Side-chain changes in an antibody Fv against an XRE family transcriptional regulator

A tyrosine on a short helix, just after an acidic residue and within reach of both antibody chains, was the landmark of the site on this XRE family transcriptional regulator. All effects on binding described here, like the structures behind them, were computed rather than measured.

Target sequence: MSIKAKTKGFIKIKGINLTSYATLKGTSKSNLHQKIIKDKIYLKDLVELCSEYNCRVSIIDNRTDKELVSYNEYDINPAMDPADKEQQ

Starting Fv: VH: EVQLVESGAEVKKPGASVKVSCKASGYTFTKYVMHWVRQAPGQRLEWMGWINPKSGETKYSQKFQDRVTITRDTSASTAYMELSSLRSEDTAIYYCARFLYRRSRRRRRPTADSLDYWGQGTLVTVSS VL: QSALTQPASVSGSPGQSITISCTGTSSDVVRFNYVSWFQQHPGKAPKLMLYDGSKRASGVSSRFSGSKSGNTASLTISGLQAEDEADYYCSSRRLLLQQVFGGGTKLTVL

The predicted pose of the binder on its target:
């Protein structure tokens, strides 16, 4: 199963409206669809998509089944690094 | 004590521009994204955009992106929102609001974000 | 394009509980952990009451609680008091830090 097929599968499983998501991104549905079919969905794109639909991208150790690291939109958008204010 | 103090009320004619200021105190200005939200009389809150005061990076609502400019002066701990080509429907109270994000110690995802402190609001009246 | 639907008004008597709903559209899913609730008295700025769907902001009474069911987030106010009479807004934080607000609910305490 290809990367584009898995991406389309995720969109279908989550019931993602591509027009609505493209609007949030500030792009067109056509442009977004072209990225998918041309295999131009990179880690940043997947992290953004997952984050909007309450998912995260994780790296999991195959031996221990332990999540080593996960990514969300804050990891790719440094505008959101409030490291000094973790407790309120 | 965290405070956001906005500039005073303004009266403008259609076609003019307005620039509202928001002076922050009681926290490190450059560590928090600042949002701008407006509210026309009797209407819902409407998001306009945000600025990262450290980098100057901005994001604007699609509705306003052709007319809004958000800037800051880090030495004055002040954010600005300028709206051009004013129309009567731009009559509203304009708020600045601080964006708080708490990072989870568990590393799986952030625990929370919120607009935790708001300015008192700036009434902008656009009348012909 | 995205909107959050709230009832226009709700009412209750002192000491009762009331609930205000906040529902996403069929094309958009409410991300509960990015839902906030704001209280706004007439002539005043909004005040943050709940964030992360259900966490109370500093100094907010435990009478205010949040919950979800499906694509609906809810604010519940128990032990209703006269000073709770205000407008209430939900918000959902979206991609790229974008904010979407509900239409607001006027709470009347009878």
């Amino acid at each position: 199963m290809s990367i584009k097929a898995k991406t389309k599968g995720f969109i279908k499983i989550k019931g993602i409206n591509l027009t609505s998501y493209a609007t949030l991104k500030g792009t067109s549905k056509s442009n977004l669809h072209q990225k998918i079919i041309k295999d131009k969905i990179y880690l940043k794109d997947l992290v953004e998509l997952c984050s909007e639909y309450n998912c995260r991208v994780s790296i999991i150790d195959n031996r221990t089944d332990k999540e080593l690291v996960s990514y969300n939109e804050y990891d790719i958008n440094p505008a959101m690094d409030p490291a000094d204010k973790e407790q309120q | 004590e965290v405070q956001l103090v906005e500039s005073g009320a303004e009266v403008k004619k259609p076609g003019a521009s307005v620039k509202v200021s928001c002076k922050a105190s009681g926290y490190t200005f450059t560590k928090y994204v600042m949002h701008w939200v407006r509210q026309a009389p009797g209407q819902r809150l409407e998001w306009m955009g945000w600025i990262n005061p450290k980098s100057g990076e901005t994001k604007y609502s699609q509705k306003f992106q052709d007319r809004v400019t958000i800037t800051r002066d880090t030495s004055a701990s002040t954010a600005y929102m300028e709206l051009s080509s004013l129309r009567s429907e731009d009559t509203a109270i304009y708020y600045c609001a601080r964006f708080l994000y708490r990072r989870s110690r568990r590393r799986r995802r952030p625990t929370a974000d919120s607009l935790d402190y708001w300015g008192q609001g700036t009434l902008v009246t656009v009348s012909s | 394009q995205s909107a959050l639907t709230q009832p226009a008004s709700v009412s209750g008597s002192p000491g009762q509980s009331i609930t205000i709903s906040c529902t996403g559209t069929s094309s958009d899913v409410v991300r509960f952990n990015y839902v906030s609730w704001f209280q706004q008295h007439p002539g005043k700025a909004p005040k943050l009451m709940l964030y992360d769907g259900s966490k109370r902001a500093s100094g907010v009474s435990s009478r205010f609680s949040g919950s979800k069911s499906g694509n609906t987030a809810s604010l519940t106010i128990s032990g209703l008091q006269a000073e709770d009479e205000a407008d209430y807004y939900c918000s959902s934080r979206r991609l790229l830090l974008q904010q979407v607000f509900g239409g607001g609910t006027k709470l009347t305490v009878l």

Numbering ran sequentially along each chain. In the starting model, that tyrosine, target Y74, met heavy-chain Y101, P110 and D113 and light-chain R93. CDR-L3 lay against target Y21, L24, K25, E48 and E52, while CDR-H1 and CDR-H2 reached target D84 and A79. Each mutant was built on the baseline, the best design up to that point, and compared with it.

1. For light-chain L96->F, the takeaway was improved predicted binding. The CDR-L3 leucine had only grazed target L24 and E73, whereas the phenylalanine packed against target K25, E48 and M80, probably filling space the leucine could not. Elsewhere, heavy-chain R108 gained a salt bridge to target E67, and heavy-chain Y101 left target P82. This mutant became the baseline.

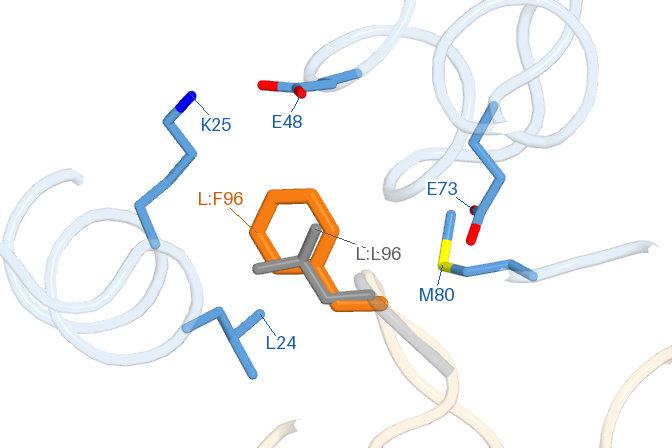
Light-chain L96->F, with the old side chain in gray, the new one in orange, and target L24, K25, E48, E73 and M80 in blue. Only one of the repeated predictions is pictured each time, with dashes for its possible hydrogen bonds; some don't hold up in repeat predictions, and the text doesn't count them.

2. Heavy-chain K59->I gave a loss in predicted affinity, and the complex could no longer be modelled reliably. This CDR-H2 lysine had merely brushed target L24, so its contacts did not explain the result. The lysine stayed.

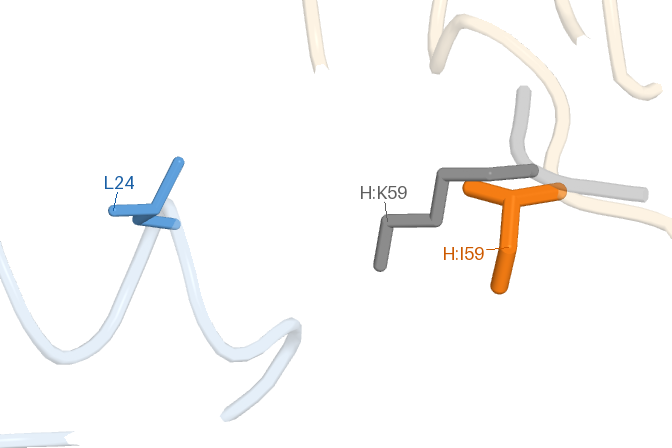
Heavy-chain K59->I beside target L24.

3. Heavy-chain R108->T/A112->G, both in CDR-H3, left predicted affinity about where it was. R108 had made a salt bridge to target E67 and a backbone hydrogen bond to target N72; the threonine made a backbone hydrogen bond to target S70 instead. Position 112 had no lasting contact either way. Light-chain Y34 came onto target Y74, while heavy-chain N52 lost its hydrogen bond to the target A79 backbone. Neither change was kept.

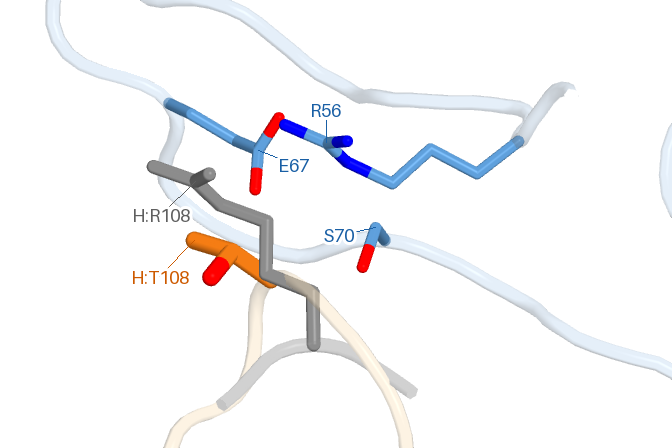
Heavy-chain R108->T near target R56, E67 and S70.

4. Carrying heavy-chain N52->L/light-chain D28->S, the Fv was expected to attach about as firmly as before. In CDR-H2, the asparagine had hydrogen-bonded to the target A79 backbone and rested on target P82; the leucine simply packed on A79. The CDR-L1 change gave up only a glancing contact with target S20. Heavy-chain Y101 returned to target P82, perhaps compensating. The baseline stood.

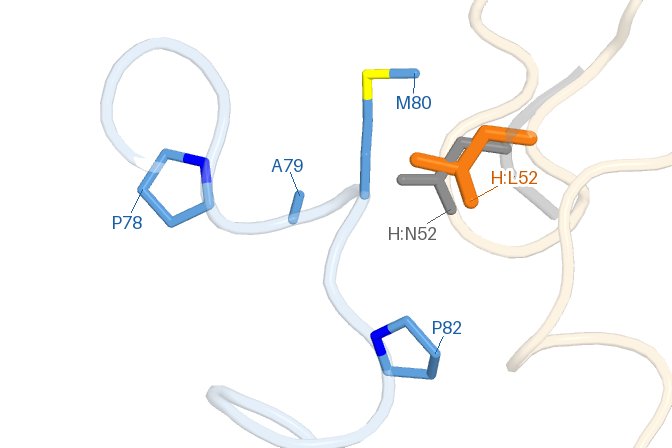
Heavy-chain N52->L near target P78, A79, M80 and P82.

5. With heavy-chain R103->E, predicted binding held roughly steady. The charge reversal in CDR-H3 removed salt bridges to target D75 and D81, but the Fv shifted, and the glutamate lay on target P82 and bonded backbone to backbone with target E86. Heavy-chain F99 and Y101 gained packing on target Y74 and P82, while heavy-chain N52 and R108 lost their bonds to target A79 and E67. The rearrangement may have offset the losses. The change was not adopted.

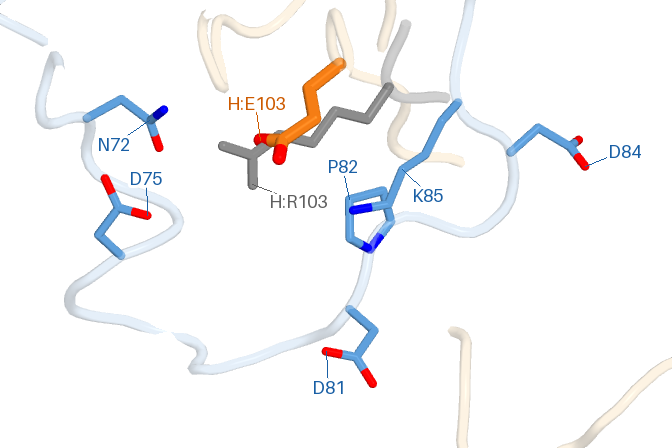
Heavy-chain R103->E among target N72, D75, D81, P82, D84 and K85.

6. Light-chain R94->L brought a large loss in predicted affinity and left no dependable model of the complex. The CDR-L3 arginine had packed on target L24 and formed a salt bridge with target E52. Leucine could offer a greasy surface but no charge, which pointed to the salt bridge as the costly loss. The arginine stayed.

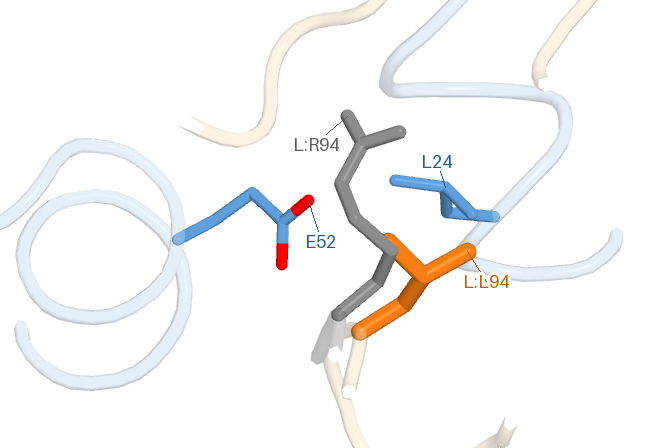
Light-chain R94->L beside target L24 and E52.

7. Light-chain R94->T sharply weakened predicted affinity, again with no trustworthy placement of the Fv. Threonine was polar but short and neutral, so it presumably could neither cover target L24 nor pair with target E52 as arginine had. It was discarded.

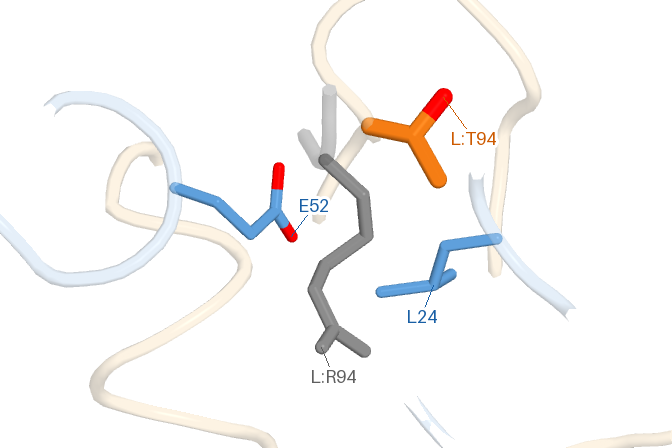
Light-chain R94->T beside target L24 and E52.

8. With heavy-chain W50->Y, the Fv was predicted to hold on about equally well. The CDR-H2 tryptophan had leaned on target M80, and the tyrosine leaned on neighbouring A79. Either aromatic ring seemed to suit this nonpolar patch, and the baseline kept tryptophan.

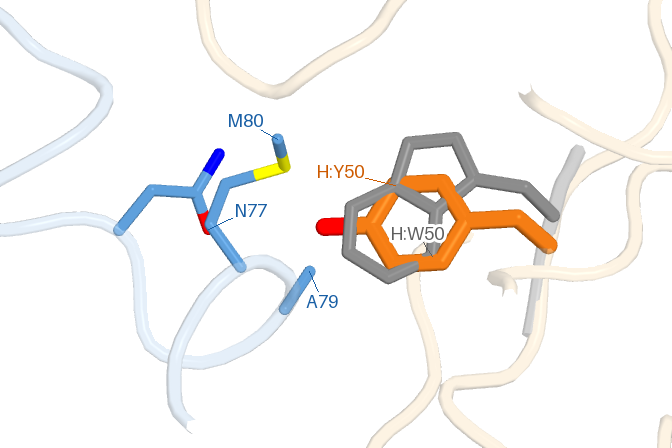
Heavy-chain W50->Y near target N77, A79 and M80.

9. The upshot of heavy-chain R103->K was essentially unchanged predicted binding. Lysine kept the salt bridge to target D81 and lost the one to target D75. Since glutamate had also been tolerated, these ion pairs appeared to contribute little overall. The change was dropped.

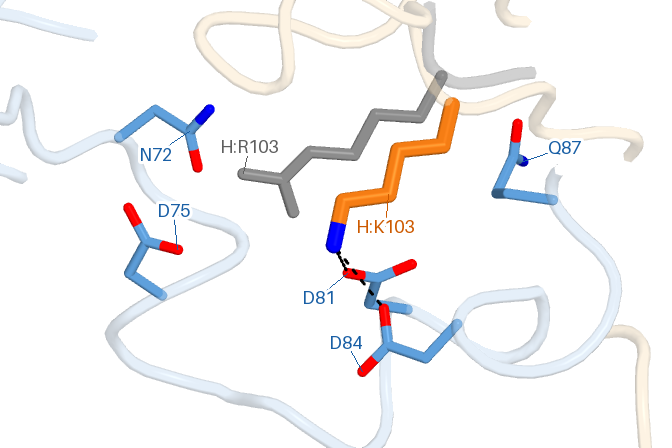
Heavy-chain R103->K among target N72, D75, D81, D84 and Q87.

10. Heavy-chain F99->S lowered predicted affinity and left the binding mode uncertain. The phenylalanine had only skimmed target Y74, too little to explain the loss. Sitting at the base of CDR-H3, it may have supported the loop in a way serine could not. It was retained.

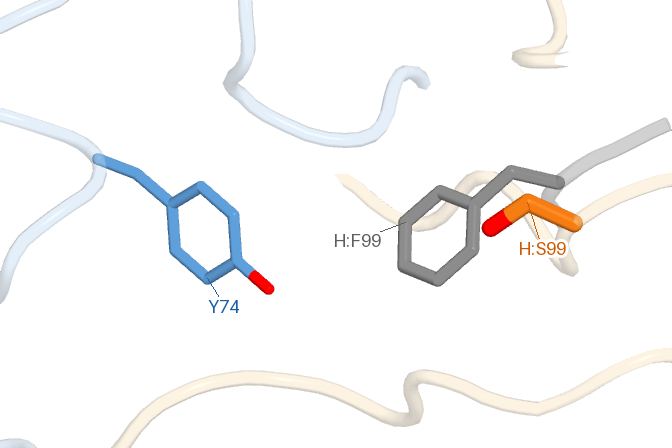
Heavy-chain F99->S beside target Y74.

11. Heavy-chain D113->E greatly improved predicted affinity. The CDR-H3 aspartate had hydrogen-bonded to target Y74; glutamate, one methylene longer, kept that bond and also packed against the tyrosine. The Fv shifted, bringing heavy-chain K54 onto target P82 and moving the salt bridge of heavy-chain R108 from target E67 to D84. The extra reach probably allowed a better fit around Y74. This mutant became the baseline.

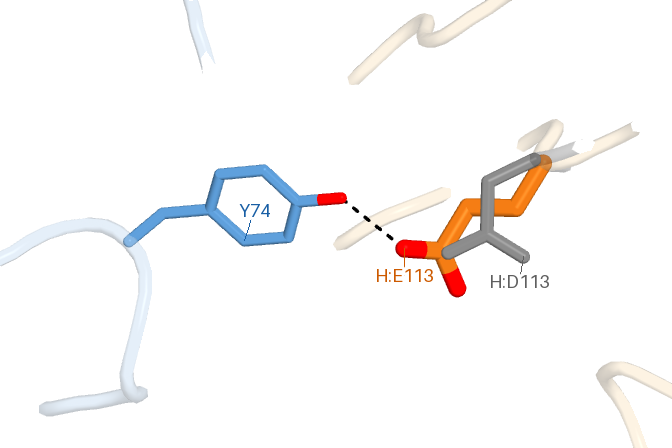
Heavy-chain D113->E beside target Y74.

12. Carrying heavy-chain R109->Y/light-chain R94->Y, the Fv was expected to bind far less firmly and could not be placed with confidence. In CDR-H3, R109 had made a salt bridge to target E67 and a hydrogen bond to target S70, though close to the like-charged target R56. R94 had held target L24 and E52. Earlier replacements of R94 had been very costly alone, so the effect of R109->Y could not be judged. Both were discarded.

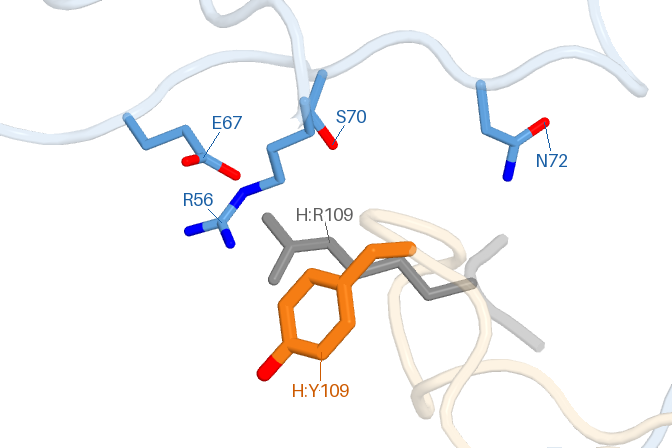
Heavy-chain R109->Y near target R56, E67, S70 and N72.

13. For heavy-chain E57->S, predicted binding stayed much the same. The CDR-H2 glutamate had packed on target A79, which serine hardly reached, and light-chain R31 lost its packing on target N54. These contacts seemed dispensable, but the baseline stood.

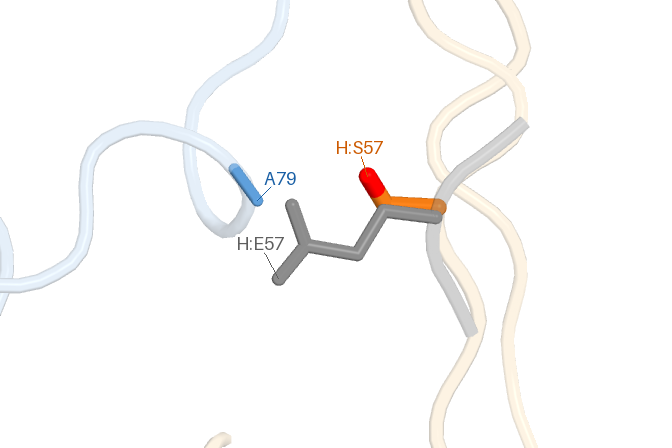
Heavy-chain E57->S beside target A79.

14. Light-chain F96->N caused a steep fall in predicted affinity, with no reliable bound arrangement. In this baseline the ring packed on target K25, E48 and N77, with a backbone hydrogen bond to target E73. Set beside the earlier leucine, the small, polar asparagine suggested that this spot rewarded a broad hydrophobic side chain. Phenylalanine stayed.

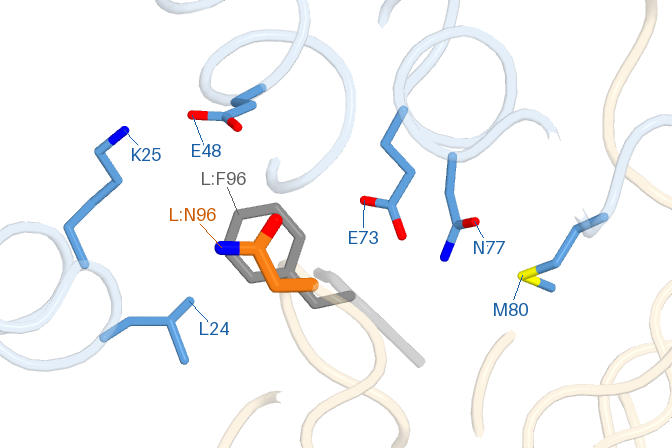
Light-chain F96->N among target L24, K25, E48, E73, N77 and M80.

15. Heavy-chain R107->K weakened predicted affinity. The CDR-H3 arginine had been only marginally in touch with target E67, and lysine made no persistent contact. Heavy-chain R108 also lost its salt bridge to target D84, and light-chain R31 left target N54. Similar losses were tolerated in other mutants, so the cause remained unclear. The change was dropped.

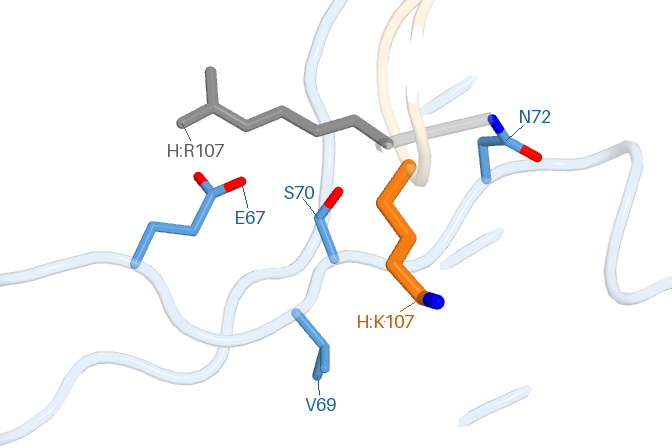
Heavy-chain R107->K near target E67, V69, S70 and N72.

16. With heavy-chain K54->N/light-chain R31->N, the Fv was predicted to attach more firmly. In CDR-H2, asparagine packed on target P82 as lysine had. In CDR-L1, asparagine kept the packing on target N54 but gave up arginine's contact with target E52 and hydrogen bond to the target S51 backbone. Heavy-chain P53 and P110 gained packing on target P82 and N72. Heavy-chain R108 lost target D84 and replaced heavy-chain R109 beside target R56. Shorter side chains may have let the loops settle closer, though neither change could be credited alone. Both entered the baseline.

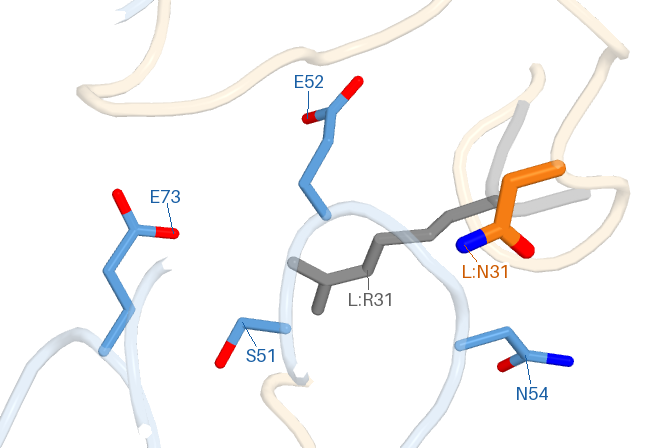
Light-chain R31->N near target S51, E52, N54 and E73.

17. The result for light-chain R94->M was far poorer predicted binding, without a credible model of the complex. Methionine was long and flexible enough to mimic arginine's stem against target L24, but had no charge for target E52. As with the other replacements, the missing salt bridge was the likeliest cause. Arginine stayed.

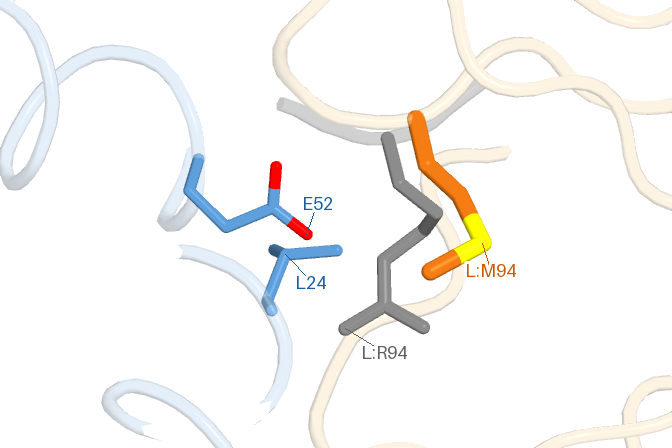
Light-chain R94->M beside target L24 and E52.

18. Heavy-chain R108->K left predicted affinity about level. The arginine had packed against target R56 despite their like charges, whereas lysine only brushed target S70 and N72. Lost packing and eased repulsion may have cancelled, or the position may simply have mattered little, as the threonine mutant hinted. The change was not kept.

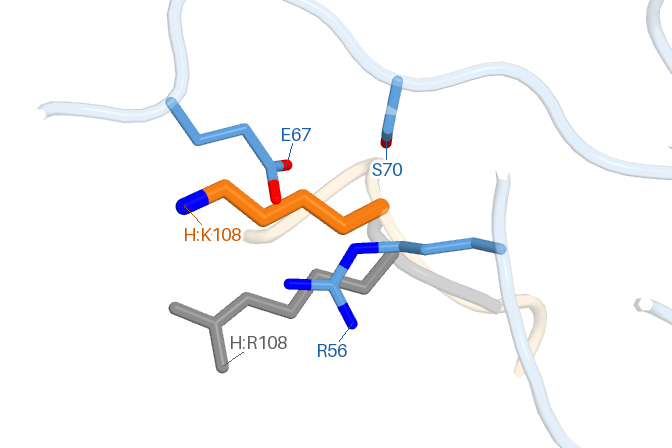
Heavy-chain R108->K near target R56, E67 and S70.

The best design overall was mutant 16, carrying heavy-chain K54->N/D113->E and light-chain R31->N/L96->F. It had a confidently modelled interface and far better predicted binding than the starting Fv.

Final Fv: VH: EVQLVESGAEVKKPGASVKVSCKASGYTFTKYVMHWVRQAPGQRLEWMGWINPNSGETKYSQKFQDRVTITRDTSASTAYMELSSLRSEDTAIYYCARFLYRRSRRRRRPTAESLDYWGQGTLVTVSS VL: QSALTQPASVSGSPGQSITISCTGTSSDVVNFNYVSWFQQHPGKAPKLMLYDGSKRASGVSSRFSGSKSGNTASLTISGLQAEDEADYYCSSRRLFLQQVFGGGTKLTVL

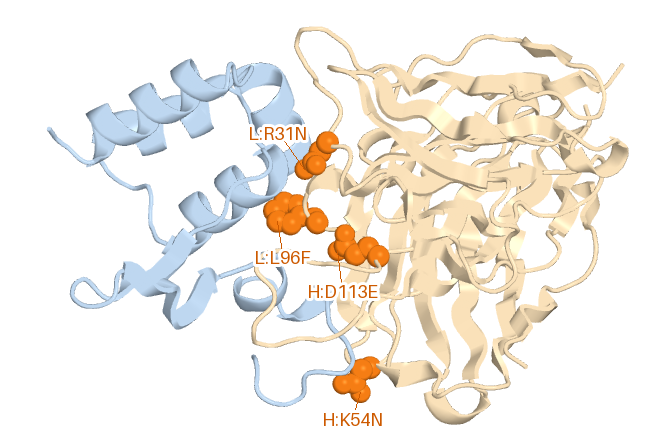
The final complex, with the target in pale blue, the Fv in pale orange and the side chains that differ from the start as orange spheres.

The predictions favored a binder built on CDR-L3 and a close fit around target Y74. They called for arginine at light-chain 94, packing on target L24 and pairing with E52; phenylalanine at light-chain 96, against target K25, E48 and N77; and glutamate at heavy-chain 113, both bonding to and packing on target Y74. Asparagines at heavy-chain 54 and light-chain 31, facing target P82 and N54, were favored as a pair. Heavy-chain 50, 57, 103 and 108 tolerated the changes tried without gaining from them. The changes to avoid, by these predictions, were a neutral residue at light-chain 94, a small polar one at light-chain 96, and casual replacement of heavy-chain K59, F99 or R107, which mattered more than their slight contacts suggested.